# An antibody Fv against an Hpt domain

The binder covered a largely helical surface of an Hpt domain protein from Gammaproteobacteria, where hydrophobic and small side chains lay among a few charged ones. Every structure and binding effect described here was predicted by computation, and none was measured.

Target sequence: MSHIDTQLLQQYIDMLGLAGIEESVRAFHNVIPDYMEALETNLLAKDSGGFRKQAHKIKGACRSIGFKRLATEMEYFEKAPWSWPEVTQKVASWDSKYQEDRALLDTWLQQAGNG

Starting design: VH: QVQLQQSGPGLVKPSGTLSLTCAVSGASISIMTFDSWVRQSPGRGLEWIGGILHIFFTAYSPSLKSRVTMSVDQPKNQFSLHLTSVTAADTAVYYCARLEGGNEYWGQGTLVTVSS VL: DIQLTQSPSSLSVSVGDRVTITCRASQAISKYLAWYQQKPGKAPKLLLYALDKLASGVPSRFSGSGSGTDFTLTISSLQPEDFATYYCQHQDGGSFFGGGTKVEIK

Computed backbone of the complex, before any changes:
Amino acid sequence: MSHIDTQLLQQYIDMLGLAGIEESVRAFHNVIPDYMEALETNLLAKDSGGFRKQAHKIKGACRSIGFKRLATEMEYFEKAPWSWPEVTQKVASWDSKYQEDRALLDTWLQQAGNG
Amino acid sequence: QVQLQQSGPGLVKPSGTLSLTCAVSGASISIMTFDSWVRQSPGRGLEWIGGILHIFFTAYSPSLKSRVTMSVDQPKNQFSLHLTSVTAADTAVYYCARLEGGNEYWGQGTLVTVSS
Amino acid sequence: DIQLTQSPSSLSVSVGDRVTITCRASQAISKYLAWYQQKPGKAPKLLLYALDKLASGVPSRFSGSGSGTDFTLTISSLQPEDFATYYCQHQDGGSFFGGGTKVEIK
């Protein structure tokens, strides 16, 4: 149910400082559109191997900054016996999930900086 | 069970490039990792060289920034340090370190001597 | 650049003594200050992080305090295994170590 791994993020903030974590989150937001475009290219080409490899890459990126729900969906794209109609629907709705979880993370980071 | 094993040459010629690799072993399904290099010499104590928080954020020591790069080889679970244009002042013990799952793990250290 | 100056650079003490080591920053820094212990021939070992949080397995005789530019590591009652060199570190995006404080047997 948790979208964001805040316990792990807090441990990393405590050990590495907030500024480094904020830069990492900013870097993620800057590259994720290109990563998703590559995923969509594989989807349009019906390239299952390429699609699964790109999903693996996005999964790693999501896990690295605590996007648990988004990482779980990418693991499904990477490993599950899905169909093309199914993943087309999920990819089409991905941006709304991303924007929701981004807002949660951004809000949480602002509060962590005040603590 | 995470273990860091360092490798790389212990002798480097002046003006050459110091290159070290840190191989990480032990089954870990970490969500976040921070990989870093630190060096230590008798005259300067501990000196942070740089770190990578996953592959998205890299920071280097301001004094070394123009000569240092770090890289990650994710398939091999390895990260590397390259320091160019070395002089005798770069002679030190070099350590790699990884923060993973809230725990900090260190390599064994590698003495690198810069000498003709 | 932030510089961290530790004092004293060395001290001679006896088992059971209260030991205080200071770390002064050249400008105000955040609470993300750590302390490391290092014994000869070994990698540094994290003692404290985020000012006053004990790393896993570190005895409670180690404590940290401070703010702004002045930070302190305290060992309430020195034990034989505590003879070592201690370093402060600030990490908040970039990182800097202090010059170290060697704690020696008297």

Numbering runs sequentially along each chain. Binder residues are labelled VH or VL, and unlabelled residues belong to the target.

At the start, CDR-H1 and CDR-H3 lay against the helix bearing Y12, M15 and L16. CDR-H2 reached the helices carrying S24, F28, A61 and S64, while VL covered D14 and the turn around G17.

## VH L53F and VH G102T

With VH L53F and VH G102T, the binder was predicted to bind more tightly than the starting design. In CDR-H2, leucine had met only Y12, whereas the phenylalanine ring also reached L16 and S64. In CDR-H3, threonine rested against Q11 and M15, which glycine had merely grazed. Both replacements plausibly filled empty space, though their shares could not be separated. This became the best design so far.

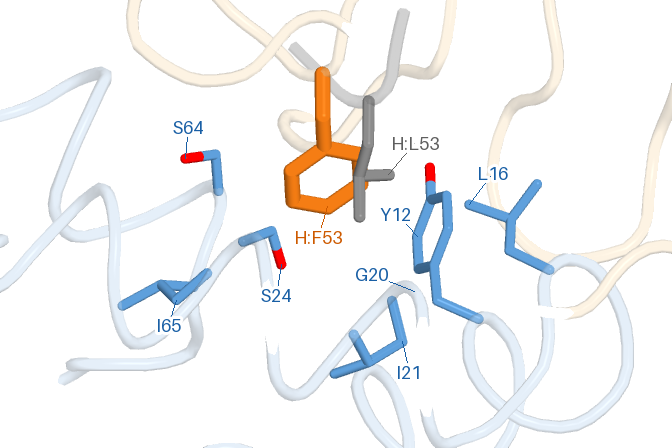
VH L53F near Y12, L16 and S64, with the old side chain gray, the new one orange and target residues blue. Each close-up shows one of several predicted models, with close polar atoms joined by dashes; the text goes by what most predictions agree on, which may be fewer bonds.

## VH F53I and VL D92T

Once VH F53I and VL D92T were made, the predicted interaction was severely undermined. The complex could not be modelled reliably, so the new contacts were unknown. The pair removed the ring against Y12, L16 and S64, along with a CDR-L3 aspartate that hydrogen-bonded to the backbone of L18 and A19. Either loss could have been responsible.

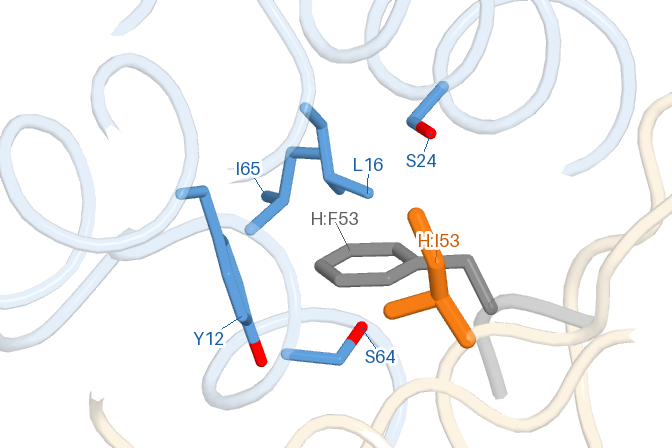
VH F53I with Y12, L16, S24, S64 and I65.

## VH F34V and VH E104D

With VH F34V and VH E104D, the binder appeared in the model to bind less tightly. Valine in CDR-H1 still touched L16, while the shorter acid in CDR-H3 lost a marginal contact with M15. VH F53 also parted from Y12, suggesting that the ring of VH F34 had helped support its neighbours.

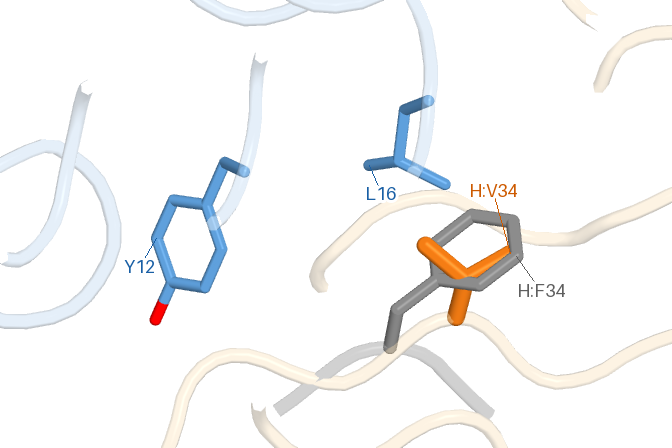
VH F34V with Y12 and L16.

## VH F56Y and VL G93A

Carrying VH F56Y and VL G93A, the modelled binder held the target less firmly. The CDR-H2 phenylalanine had nestled among A27, F28, V31, A61 and I65. Tyrosine gained a hydrogen bond to S64 but lost V31 and I65, perhaps because a hydroxyl suited this nonpolar patch poorly. In CDR-L3, alanine settled against A19, which glycine had only brushed.

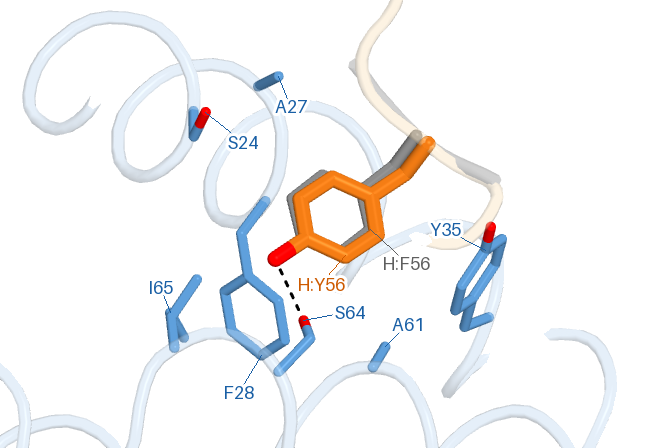
VH F56Y with A27, F28, A61, S64 and I65.

## VH T33N and VH F34T

VH T33N and VH F34T rendered the binder weaker in the prediction. The backbone hydrogen bond from VH position 33 to Y12 disappeared, and threonine at VH position 34 scarcely reached L16. As in the variant with valine there, VH F53 lost Y12, again consistent with a supporting role for the larger ring.

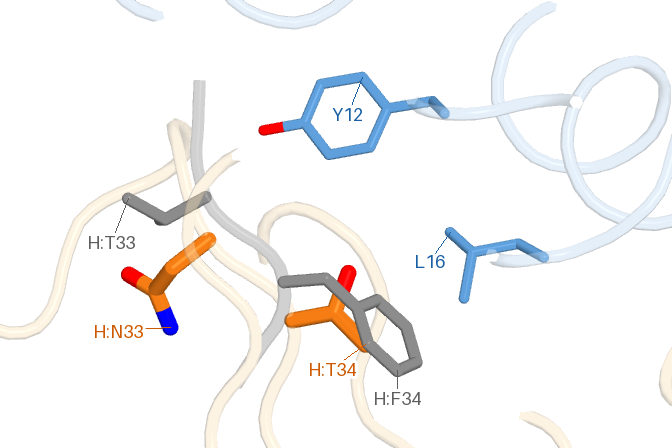
VH F34T and VH T33N with Y12 and L16.

## VH I55G and VH F56M

The prediction flagged VH I55G with VH F56M as probably looser than the best design so far. Glycine gave up isoleucine's contact with K57 and made a backbone hydrogen bond to S64. Methionine left A27, F28, V31 and A61 for I21, S24 and S64, keeping I65 and adding a backbone hydrogen bond to S24. The pose shifted, and the new bonds apparently did not repay the lost aromatic packing.

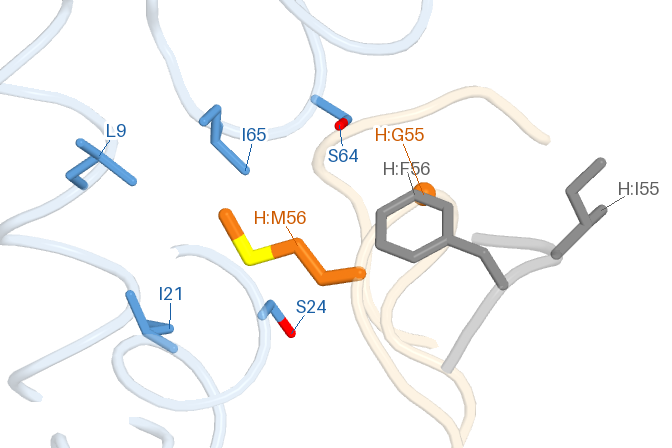
VH F56M and VH I55G with I21, S24, S64 and I65, the old binder laid onto the new pose.

## VH I31K and VL Q91W

Once VH I31K and VL Q91W were in place, the computed interaction was weakened. Lysine in CDR-H1 still lay against R63, bringing like charges together, and VH M32 lost its contact with that arginine. Tryptophan in CDR-L3 reached only L16, as glutamine had, while VL D92 lost G17. Charge repulsion or awkward bulk could explain the result.

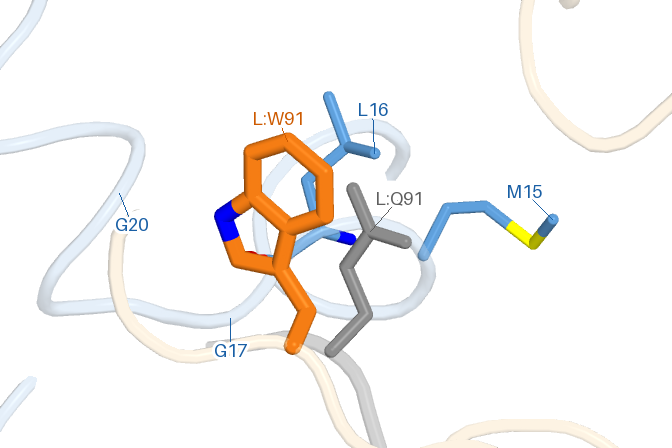
VL Q91W with M15, L16, G17 and G20.

## VH F56V and VL K53R

With VH F56V and VL K53R, the binder was expected to bind less tightly. Arginine in CDR-L2 preserved lysine's salt bridge to D14. Valine, however, made no lasting contact with the target, leaving the patch around F28 and V31 without its ring. That vacancy was the likelier cause.

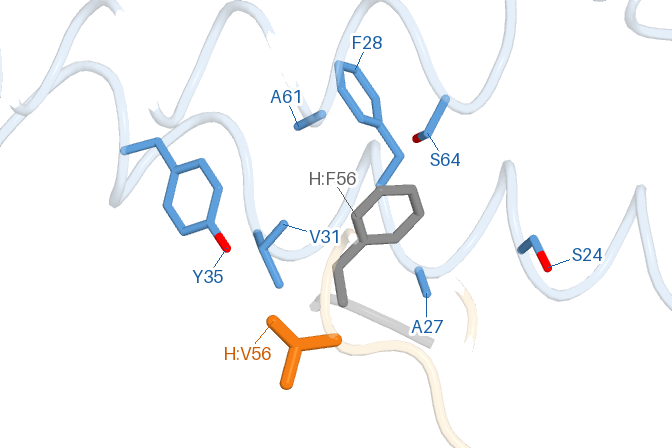
VH F56V with A27, F28, V31 and A61.

## VH L99Q and VL D92Y

With VH L99Q and VL D92Y, the predicted hold on the target was far less firm. No dependable binding arrangement emerged. The CDR-H3 leucine had lain against Y12, M15 and L16, a greasy surface presumably ill suited to glutamine's amide. Tyrosine, meanwhile, put a bulky ring where aspartate had bonded to the target's backbone.

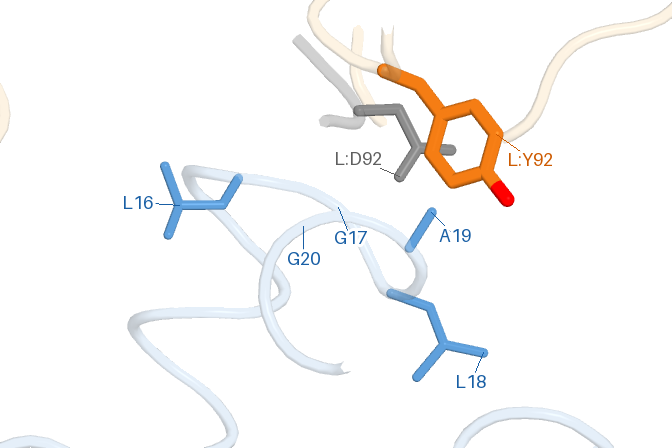
VL D92Y with G17, L18 and A19.

## VH F53V and VL D92N

VH F53V and VL D92N made the binder much weaker by prediction. Valine lost Y12 and L16 and only skimmed S24 and S64. Asparagine, although nearly aspartate's shape, lost the hydrogen bonds to L18 and A19. These residues begin a helix, where exposed backbone NH groups favor a negative partner, so the charge itself may have mattered.

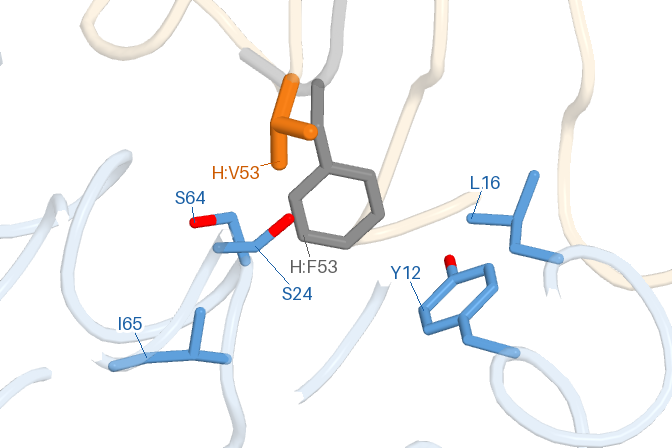
VH F53V with Y12, L16, S24 and S64.

## VH F57L and VL D92A

VH F57L with VL D92A was flagged as probably much looser in the computed complex. The CDR-H2 ring had stretched along E23, S24 and A27, whereas leucine hardly reached even S24. Alanine had no side-chain group to bond with L18 and A19. Both edits thus stripped away contacts, and neighbouring VH F56 also lost I65.

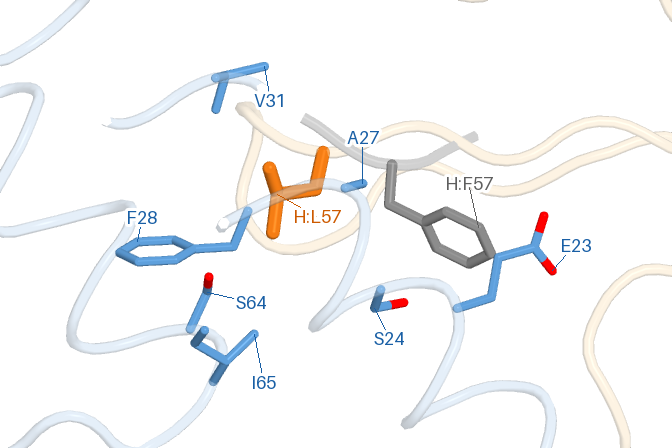
VH F57L with E23, S24 and A27.

## VH M32P and VL Q91Y

Once VH M32P and VL Q91Y were made, the predicted interaction stayed about as strong as in the best design so far. Proline in CDR-H1 kept L8, Y12, S64 and the backbone hydrogen bond to Y12, but lost R63. Tyrosine extended glutamine's contact with L16 to D14, M15 and G17, and hydrogen-bonded to the backbone of D14. Losses elsewhere, including the salt bridge from VL K53 to D14, may have offset this gain. The pair was not carried forward here.

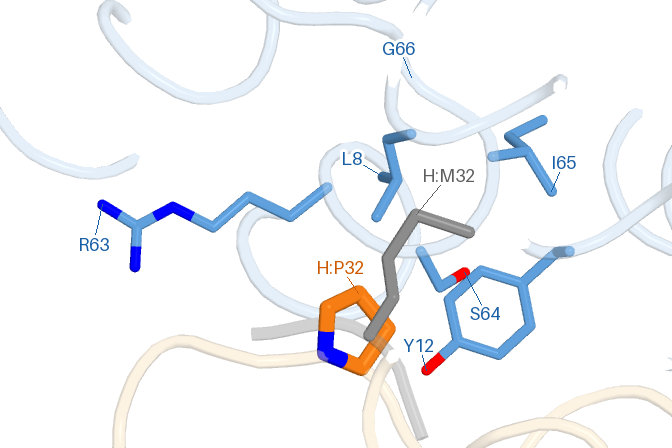
VH M32P with L8, Y12, R63 and S64.

## VH T102V and VL D92R

With VH T102V and VL D92R, the binder appeared by computation to bind far less tightly. Its placement was too uncertain to assign contacts. Valine roughly preserved the shape that had met Q11 and M15, whereas arginine reversed the charge facing L18 and A19. Every replacement of VL D92 had accompanied a large drop, which pointed to the aspartate, although it was never changed alone.

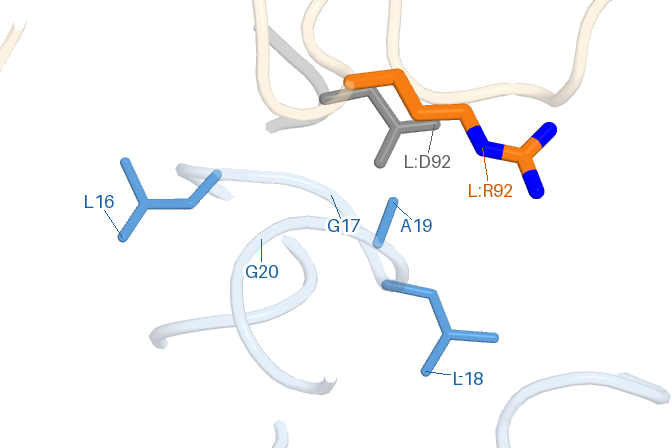
VL D92R with G17, L18 and A19.

## VH I55D and VH F57Y

With VH I55D and VH F57Y, the modelled binder held the target more firmly. Tyrosine retained the ring's contacts with E23, S24 and A27, adding a hydroxyl near a polar surface. Aspartate only grazed Y35 and K57, where isoleucine had leaned on K57, though attraction to that lysine may have helped. Elsewhere, VL G93 gained a backbone-to-backbone hydrogen bond with L16. The contacts did not single out either replacement, and both were kept in the new best design so far.

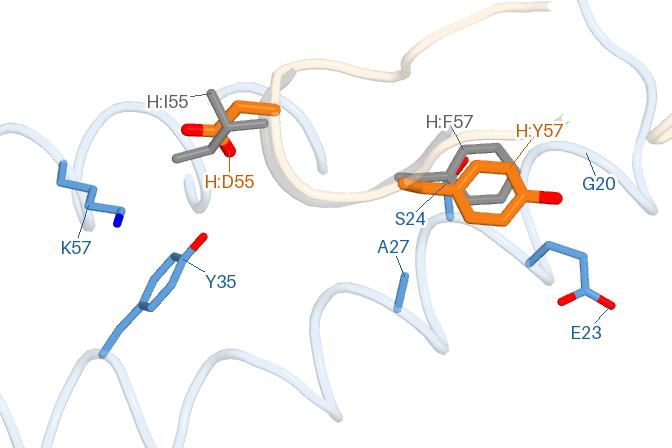
VH F57Y and VH I55D with E23, S24, A27, Y35 and K57.

## VH D55V and VL K53Y

VH D55V and VL K53Y left the binder far weaker in the prediction. Valine retained only a faint contact with Y35. Tyrosine still touched D14, but without lysine's positive charge. VH F53 also lost I65, and VH H54 lost G60 and its hydrogen bond to A61. Removing the charges opposite K57 and D14 may have contributed, but the small local changes did not explain so large a drop.

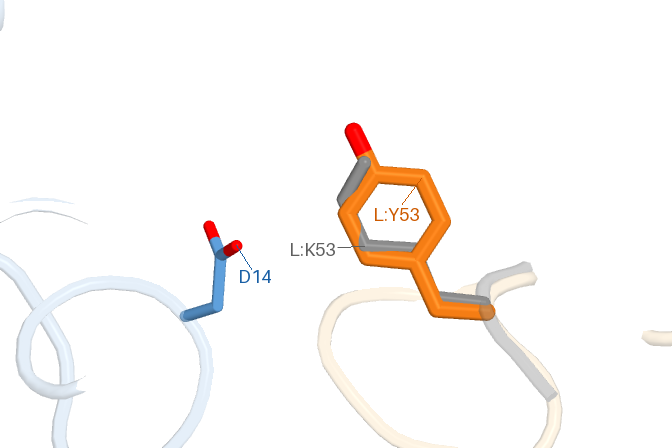
VL K53Y with D14.

## VH H54N and VL G93D

The model flagged VH H54N with VL G93D as probably looser than the best design so far. The CDR-H2 histidine had covered G60, A61 and S64 and hydrogen-bonded to the backbone of A61. Asparagine engaged only S64, albeit with a hydrogen bond. Aspartate traded glycine's backbone bond with L16 for contact with A19. As with alanine earlier, a side chain there may have crowded the loop.

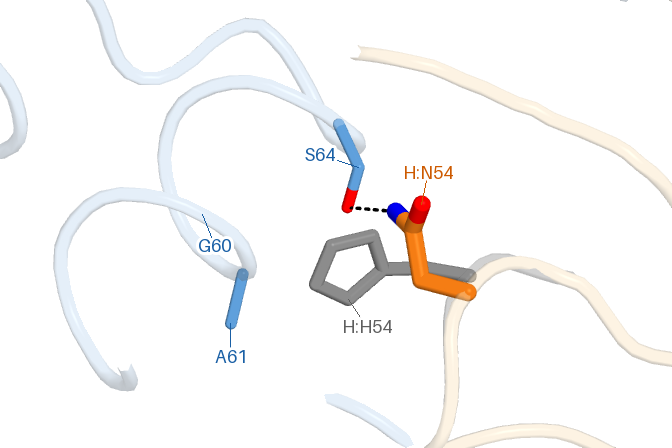
VH H54N with G60, A61 and S64.

## VH M32P and VL Q91Y alongside VH D55 and VH Y57

Once VH M32P and VL Q91Y were made on this background, the predicted interaction was strengthened. Proline kept L8, S64 and the backbone bond to Y12, and added packing against Y12. Tyrosine again spread from D14 to G17 and bonded to the backbone of D14, though VL Y32 lost D14 and VL D92 lost G17.

This time, neither methionine's contact with R63 nor the salt bridge from VL K53 was there to be lost, which may explain why the same pair fared differently. Both replacements were kept.

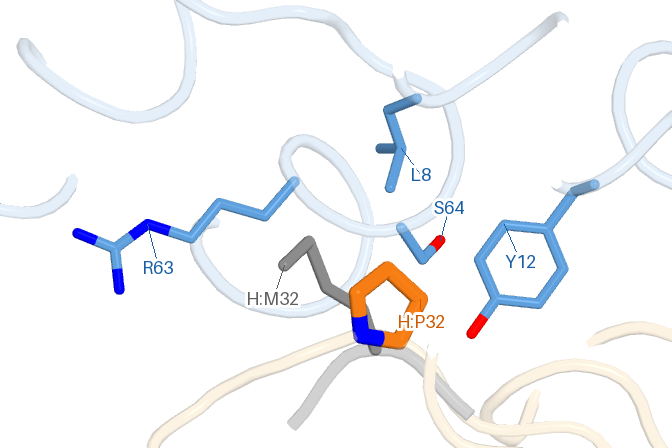
VH M32P with L8, Y12, R63 and S64.

## The resulting design

That variant was the overall best, combining VH M32P, L53F, I55D, F57Y and G102T with VL Q91Y. Its interface was modelled with confidence, and it was predicted to bind far better than the starting design.

Final design: VH: QVQLQQSGPGLVKPSGTLSLTCAVSGASISIPTFDSWVRQSPGRGLEWIGGIFHDFYTAYSPSLKSRVTMSVDQPKNQFSLHLTSVTAADTAVYYCARLEGTNEYWGQGTLVTVSS VL: DIQLTQSPSSLSVSVGDRVTITCRASQAISKYLAWYQQKPGKAPKLLLYALDKLASGVPSRFSGSGSGTDFTLTISSLQPEDFATYYCQHYDGGSFFGGGTKVEIK

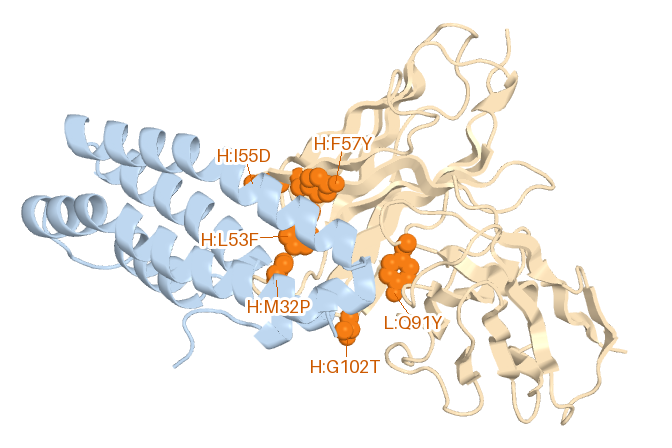
The whole final complex, with the target pale blue, the binder pale orange and side chains that differ from the start as orange spheres.

## What this target wants from a binder

Because replacements came in pairs, preferences at single positions remained inferences. The predictions favored nonpolar cover for Y12, M15 and L16, supplied by VH P32, F34, F53 and L99, with VH T102 against Q11 and M15. They also favored rings across CDR-H2: VH H54 over G60 and A61, VH F56 against F28 and V31, and VH Y57 along S24 and A27, hydrogen-bonded to E23 in the final model.

Around the turn at G17, the predictions favored tyrosine at VL position 91, glycine at VL position 93 and, most consistently, aspartate at VL position 92 facing the backbone of L18 and A19. Opposite charges also appeared to suit the target, with VL K53 beside D14 and VH D55 loosely near K57.

The predictions argued against shrinking the aromatic side chains, adding a hydroxyl at VH position 56, making VH position 99 polar or placing a positive charge beside R63. Above all, they argued against giving up VL D92, even for asparagine.